A lone tyrosine is the only aromatic residue in this site on the co-chaperonin GroES, where strands and loops mix charged side chains with nonpolar ones. The binder is a nanobody. All structures and changes in binding described here come from computation, not measurement.

Target sequence: MQNLKPLGDRVVIEPSPKEKQTKSGIVIPDTAEGKPMEGKIIAIGPGRLNEKGERVPMSVKVGDIVLFKKYGPEEFESEGVKYLVAEEGDLIAVVS

Starting nanobody: EVQLVESGGGLVQAGGSLRLSCVASGITIDSYTMAWYRQPPGNERDWVATISDGSIKYADSVKGRFTVSRDNAKNTLYLQMNSLEPEDTATYYCWDMFYQIWGQGTLVTVSS

Structure prediction before any mutation:
């Protein structure tokens, strides 16, 4: 299995299986931008740089379950496994 | 806790068949991305096959000989290995993407 290291404020997400979303207790409504999706953060970047060249801490950590925008993430595949790479701005909420 | 436990390994003659099992506990496996890997003696771990929702992919070296399946009622992932060759000798591991956990492995030895 490849060990991805996202850059900047990017995160790597494993999307939750469809059937697991009913157990979270969160109702995911349809929106004009498409339905939000749920997944687990499996890697995070070091954070974006601000105007002073300082790293801004990430608002999420590995292991967090998050809701995220359907259209934001980029998909890639290795060894039959699909990963999503998103920017922090594509994340909506942490689902504890 | 989430655990994966492989079983079904053993000694088998070339040309033979063997079915490996990976029993999961702490999760329901029916939609998760899971994979089989193997580690030949003295070598690195190699990818064998991946099952996800609606898709099964195989390494070229095992296509047509190995089949992955799931039994949701038993919460078990299977690897059916047919037409085994001595080069298939390895410790076989089950892996789950969402929790990023490995089983402890089951040894398969294929004699010529």
């Amino acid at each position: 299995m490849q060990n991805l290291k996202p850059l900047g404020d990017r995160v790597v997400i494993e999307p939750s299986p469809k059937e697991k979303q009913t157990k979270s207790g969160i109702v995911i409504p349809d929106t004009a931008e498409g339905k939000p999706m749920e997944g687990k953060i499996i890697a995070i970047g070091p954070g974006r740089l601000n105007e002073k060249g300082e790293r801004v801490p990430m608002s999420v950590k590995v292991g967090d379950i998050v809701l995220f925008k359907k259209y934001g993430p980029e998909e890639f595949e290795s060894e039959g496994v699909k990963y999503l790479v998103a920017e922090e701005g594509d994340l909506i909420a942490v689902v504890s | 806790e989430v655990q994966l436990v492989e079983s079904g390994g053993g000694l088998v003659q070339a040309g033979g068949s063997l079915r490996l099992s990976c029993v999961a506990s702490g999760i329901t496996i029916d939609s998760y991305t899971m994979a089989w890997y193997r580690q030949p003696p003295g070598n690195e771990r190699d990818w064998v096959a991946t099952i996800s929702d609606g898709s099964i992919k195989y390494a070229d070296s095992v296509k047509g000989r190995f089949t992955v399946s799931r039994d949701n009622a038993k919460n078990t992932l299977y690897l059916q290995m047919n037409s085994l060759e001595p080069e298939d000798t390895a410790t076989y591991y089950c892996w789950d993407m969402f929790y990023q956990i490995w089983g402890q492995g089951t040894l398969v030895t294929v004699s010529s």

Numbering runs sequentially along each chain, not by an antibody scheme. Every substitution is in the nanobody, and each candidate is compared with the reference, the best design so far. The first reference is the starting nanobody, which has no reliable pose on GroES.

F98I replaces an aromatic CDR3 residue, whose contacts are uncertain, with a branched aliphatic one. Is this candidate predicted to bind more strongly than the reference?

Result: No, more weakly. Its pose is also uncertain, so contacts cannot explain the decline.

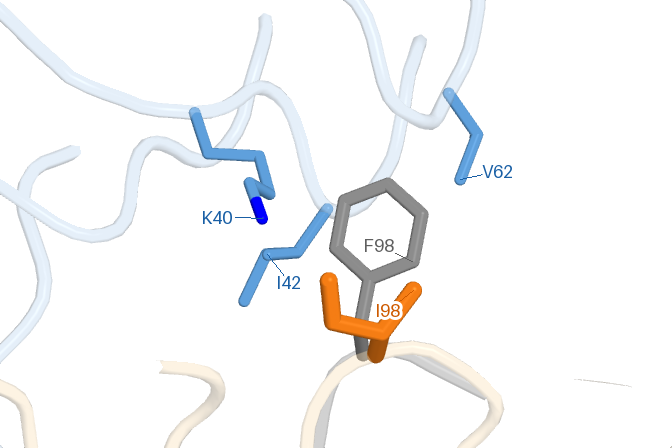
F98I near the target's Lys40, Ile42 and Val62, with the old binder laid onto the new pose, the old side chain gray, the new one orange and target residues blue. In every panel, a dashed line is a polar contact in that particular model; the text counts only contacts that most of the models share.

T33D/T50N puts an acid in CDR1 and an amide in CDR2, replacing threonines with no established partners. Is it a stronger predicted binder?

Result: No, a weaker one. The pose stays unresolved, and neither substitution can be blamed individually.

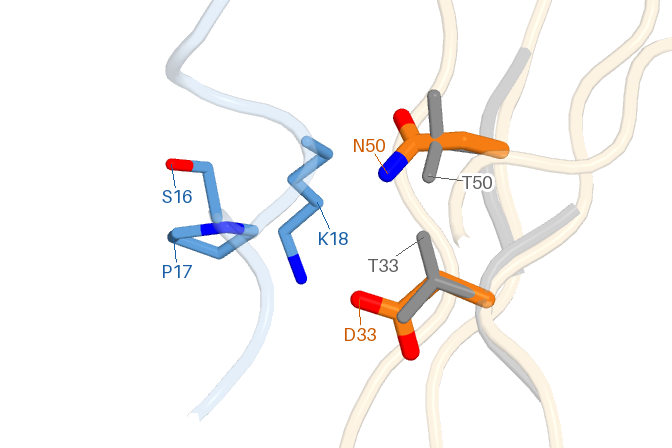
T33D/T50N near the target's Ser16, Pro17 and Lys18, with the old binder laid onto the new pose.

S31T adds a methyl group to a CDR1 serine whose contacts are unknown. Would you keep it or drop it?

Result: Either way; predicted binding hardly shifts. No dependable pose emerges, and the reference stands.

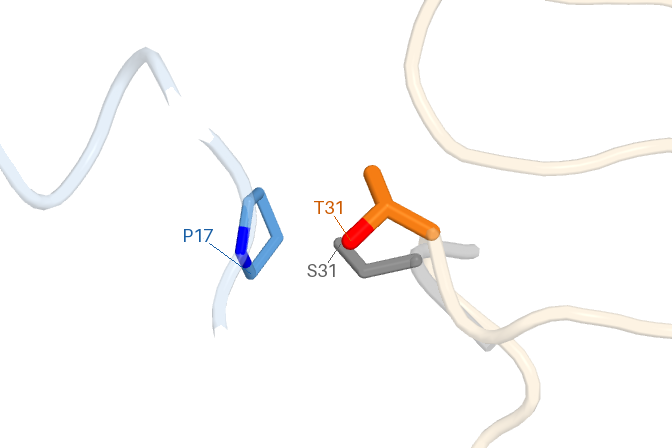
S31T near the target's Pro17, with the old binder laid onto the new pose.

T28P/T50L places proline in CDR1 and leucine in CDR2, where neither threonine has known contacts. Would dropping it mean missing a better binder?

Result: No; predicted binding declines. Both substitutions remove a hydroxyl, but without a trustworthy pose the cause remains open.

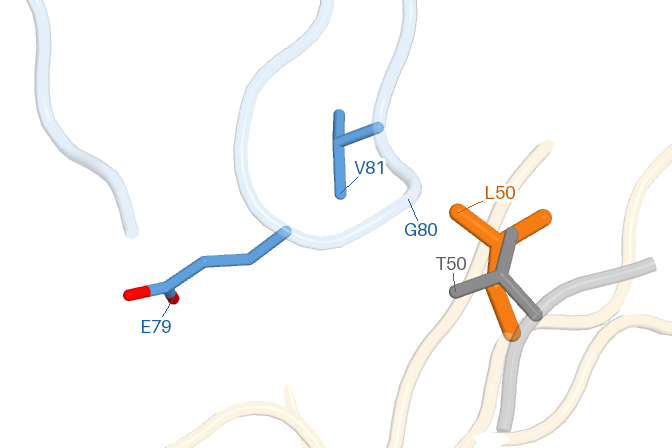
T50L near the target's Glu79, Gly80 and Val81.

M97H exchanges a flexible CDR3 methionine, its partners undetermined, for a polar ring. Does it sacrifice predicted binding strength?

Result: No, strength is roughly preserved, though two uncertain poses say little about this position. Methionine stays.

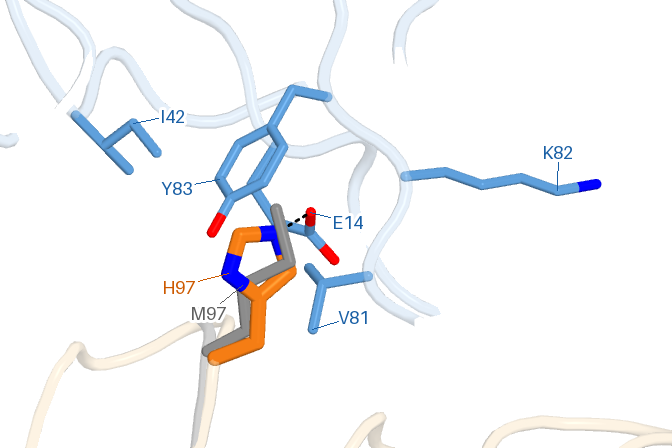
M97H near the target's Glu14, Ile42, Val81, Lys82 and Tyr83.

S52Q lengthens a CDR2 serine that has no defined contacts. Is this candidate predicted to bind more strongly than the reference?

Result: Yes, far more strongly, and it becomes the reference. The nanobody now has a credible pose, with Gln52 lying against the target's Val81 and Lys82 and hydrogen-bonding to the Lys82 backbone. Glutamine probably reaches a strand that serine is too short to engage.

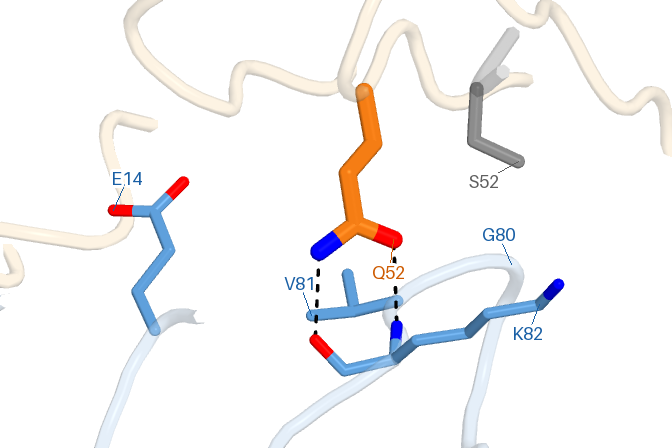
S52Q near the target's Glu14, Gly80, Val81 and Lys82.

S31T is now made alongside Gln52, where Ser31 grazes the target's Glu14 and Lys20. Is it a stronger predicted binder?

Result: No, a weaker one. Thr31 rests on the target's Pro17, but the nanobody's framework Tyr37 loses its packing on the target's Met1. The added methyl may shift the binder, trading a local contact for a distant one.

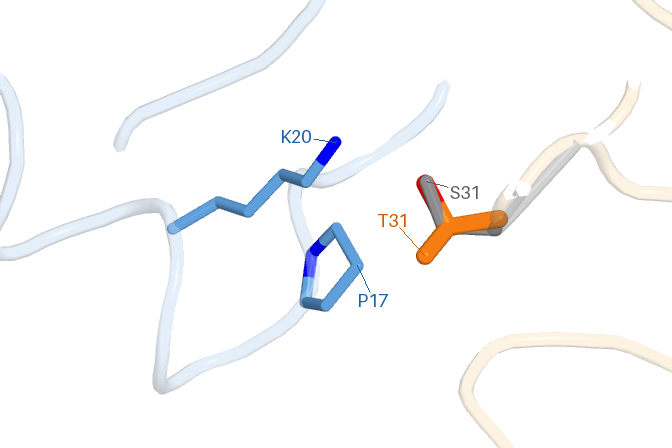
S31T near the target's Pro17 and Lys20.

K57Y replaces a CDR2 lysine that forms a salt bridge with the target's Glu77, touches its Gly80 and sits near the like charge of its Lys82. Would you keep it or drop it?

Result: Drop it; predicted binding suffers. Tyr57 retains only the Gly80 contact. The salt bridge is apparently worth more than relief from the repulsion.

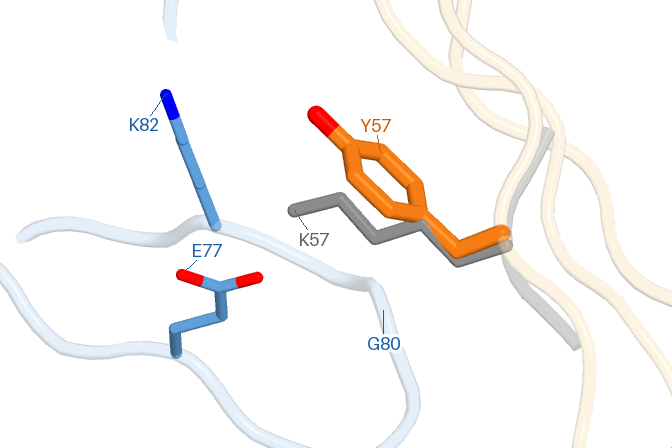
K57Y near the target's Glu77, Gly80 and Lys82.

D53Y/M97R changes CDR2's Asp53, which touches the target's Pro17, and CDR3's Met97, which nestles against the target's Glu14, Ile42, Val81 and Tyr83. Would dropping it mean missing a better binder?

Result: No; predicted binding falls sharply, and the pose becomes unreliable. Arginine may fit poorly among the largely nonpolar neighbours of position 97, but this pair cannot separate the two effects.

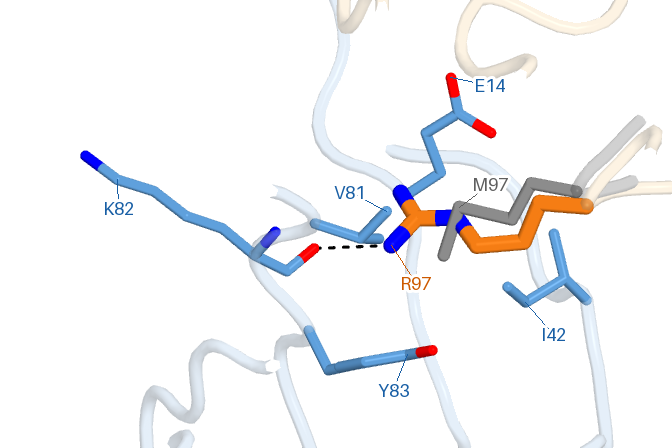
M97R near the target's Glu14, Ile42, Val81, Lys82 and Tyr83.

D30N/D53Y removes two acids: CDR1's Asp30, which has no lasting target contact, and Asp53, which touches the target's Pro17. Does it sacrifice predicted binding strength?

Result: No, strength improves, and both substitutions join the reference. Tyr53 spreads across the target's Glu14, Ser16 and Pro17, while the Asn30 backbone hydrogen-bonds to the target's Lys40. The nanobody's Tyr32 also meets Lys40, though Gln52 slips off the target's Val81. Broader ring packing and less negative charge near Glu14 could both help, but neither substitution is tested alone.

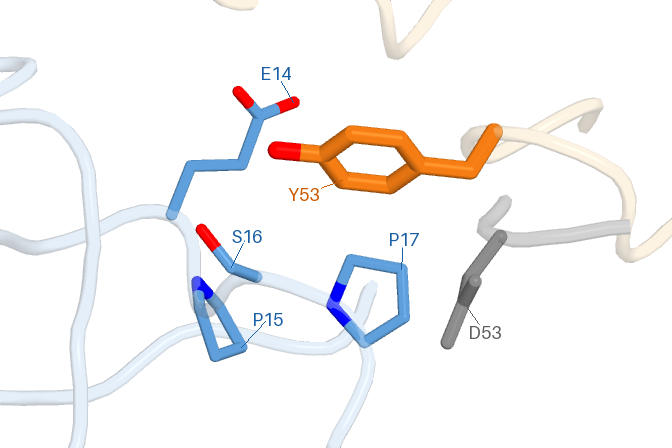
D53Y near the target's Glu14, Pro15, Ser16 and Pro17.

N30I/Y53T alters Asn30, whose backbone bonds to the target's Lys40, and Tyr53, which covers the target's Glu14, Ser16 and Pro17. Is this candidate predicted to bind more strongly than the reference?

Result: No, far more weakly. Ile30 keeps the backbone bond, but Thr53 reaches only Pro17. The nanobody's Ile29 gains contact with Lys40, and its Tyr32 with Glu14 and Pro15 of the target, without rescuing the design. Losing the ring is a plausible cause, although Ile30 may contribute.

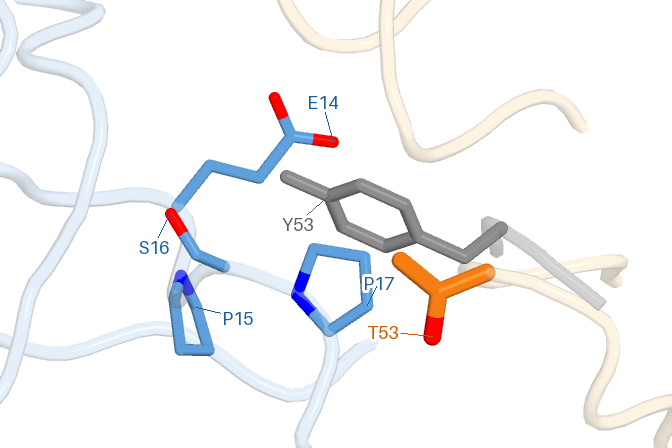
Y53T near the target's Glu14, Pro15, Ser16 and Pro17.

Q100L replaces a CDR3 glutamine that leans on the target's Asn3 and hydrogen-bonds to its Leu4 backbone. Is it a stronger predicted binder?

Result: No, a much weaker one. Leu100 only brushes the target's Gln2. The nanobody's Tyr37 also loses its packing on the target's Met1, and its Phe98 leaves the target's Ile42 and Val62. Leucine's side chain cannot hydrogen-bond, so an anchor that steadies neighbouring contacts seems to be gone.

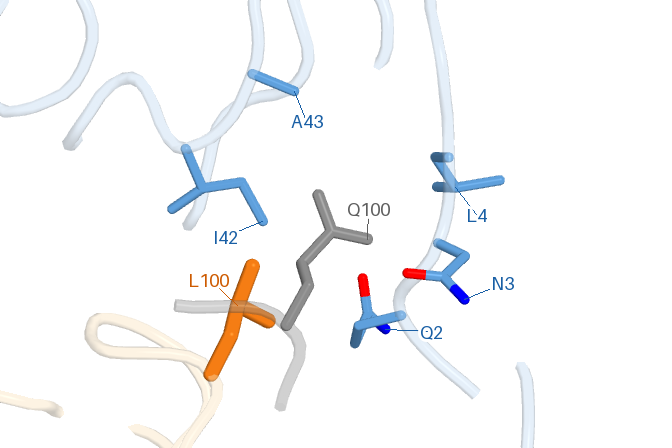
Q100L near the target's Gln2, Asn3, Leu4, Ile42 and Ala43.

T33F/Y53W enlarges Thr33, which hydrogen-bonds to the target's Glu14 and touches its Val81, and Tyr53, which lies over the target's Glu14, Ser16 and Pro17. Would you keep it or drop it?

Result: Drop it; predicted binding suffers badly, and no reliable pose remains. Crowding or the loss of threonine's hydroxyl could be responsible, and the effect of tryptophan alone is unknown.

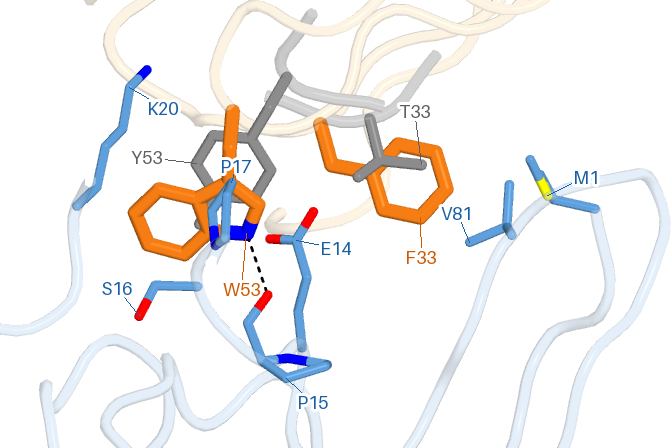
T33F/Y53W near the target's Met1, Glu14, Pro15, Ser16, Pro17, Lys20 and Val81.

I29E puts an acid in place of a CDR1 isoleucine that makes no consistent target contact. Would dropping it mean missing a better binder?

Result: Yes; it is predicted to bind better and becomes the reference. Glu29 forms a salt bridge with the target's Lys40, while the nanobody's Tyr32 stops touching that lysine. Pairing the charge appears to outweigh the lost packing.

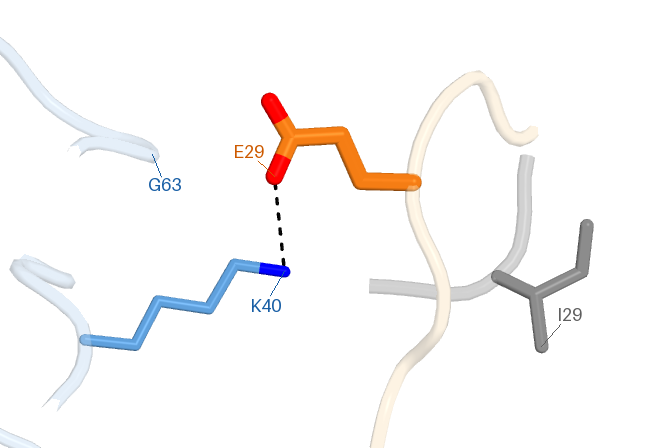
I29E near the target's Lys40 and Gly63, with the old binder laid onto the new pose.

Q100L is now made alongside Glu29, with Gln100 still touching the target's Asn3 and bonding to its Leu4 backbone. Does it sacrifice predicted binding strength?

Result: Yes, heavily. Leu100 settles on the target's Ile42, and the nanobody's Tyr32 and Tyr53 gain contacts along the target's Pro15 to Pro17. However, Glu29 and Asn30 both release the target's Lys40, and Tyr37 no longer packs on the target's Met1. Again, glutamine seems to hold the wider interface in register.

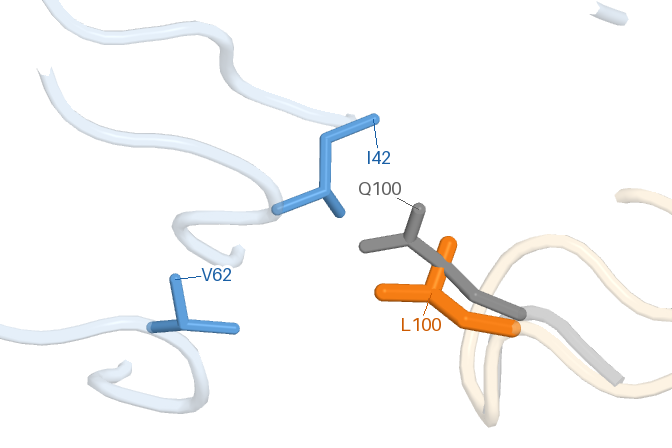
Q100L near the target's Ile42 and Val62, with the old binder laid onto the new pose.

Y32E/S55T changes CDR1's Tyr32, which rests on the target's Glu14, and CDR2's Ser55, which has no regular partner. Is this candidate predicted to bind more strongly than the reference?

Result: No, about equally, so the reference stands. Glu32 scarcely reaches Glu14, and Thr55 finds no partner. The nanobody's Tyr53 gains a hydrogen bond to Glu14 as the Thr33 backbone loses one, so the changes may cancel.

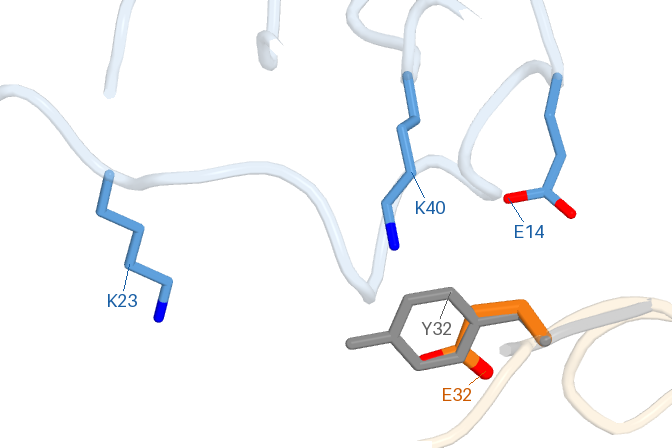
Y32E near the target's Glu14, Lys23 and Lys40.

M97R, on its own, puts a positive charge where Met97 fits against the target's Glu14, Ile42, Val81 and Tyr83. Is it a stronger predicted binder?

Result: No, a far weaker one, with no dependable pose. Despite the nearby glutamate, burying arginine against nonpolar side chains is probably too costly. This also makes M97R the likely culprit in D53Y/M97R.

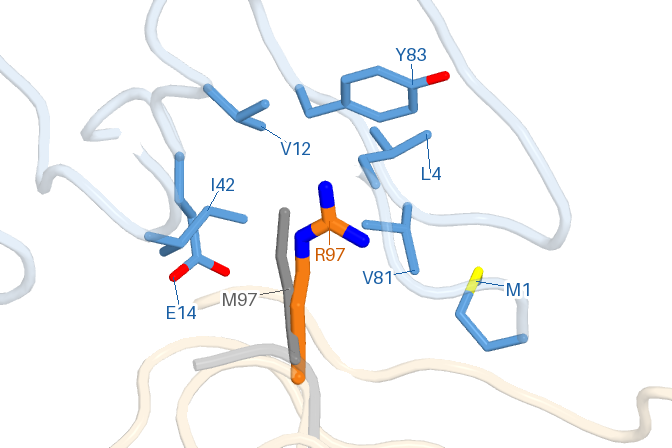
M97R near the target's Met1, Leu4, Val12, Glu14, Ile42, Val81 and Tyr83.

The best design carries I29E/D30N/S52Q/D53Y. It is predicted to bind far better than the starting nanobody, with a confidently modelled interface.

Final nanobody: EVQLVESGGGLVQAGGSLRLSCVASGITENSYTMAWYRQPPGNERDWVATIQYGSIKYADSVKGRFTVSRDNAKNTLYLQMNSLEPEDTATYYCWDMFYQIWGQGTLVTVSS

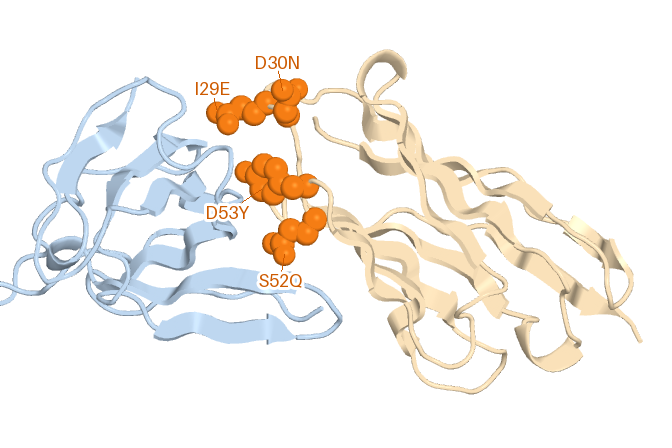
The final complex, with the target pale blue, the binder pale orange and the side chains that differ from the start as orange spheres.

The predictions favor a binder that surrounds a nonpolar centre with polar anchors. At the centre, the nanobody's Met97 and Phe98 cover the target's Ile42 and its neighbours, and Trp95 meets the target's Met1 and Val81. Two glutamines grip the target's backbone, Gln52 at Lys82 and Gln100 at Leu4. Opposite charges pair at the edges, Glu29 with the target's Lys40 and Lys57 with its Glu77.

The favored design also has small, polar Thr33 bonding to the target's Glu14 and a tyrosine ring at position 53 over the target's Ser16 and Pro17, though evidence for both comes from paired substitutions. The nanobody's Tyr37, Trp47 and Thr50 add hydrogen bonds to the target's Glu79.

The predictions argue against arginine at binder position 97, leucine at 100, tyrosine at 57, threonine at 31 once Gln52 is present, and enlarging 33 and 53 together. A new local contact is no sure gain when established contacts elsewhere are lost.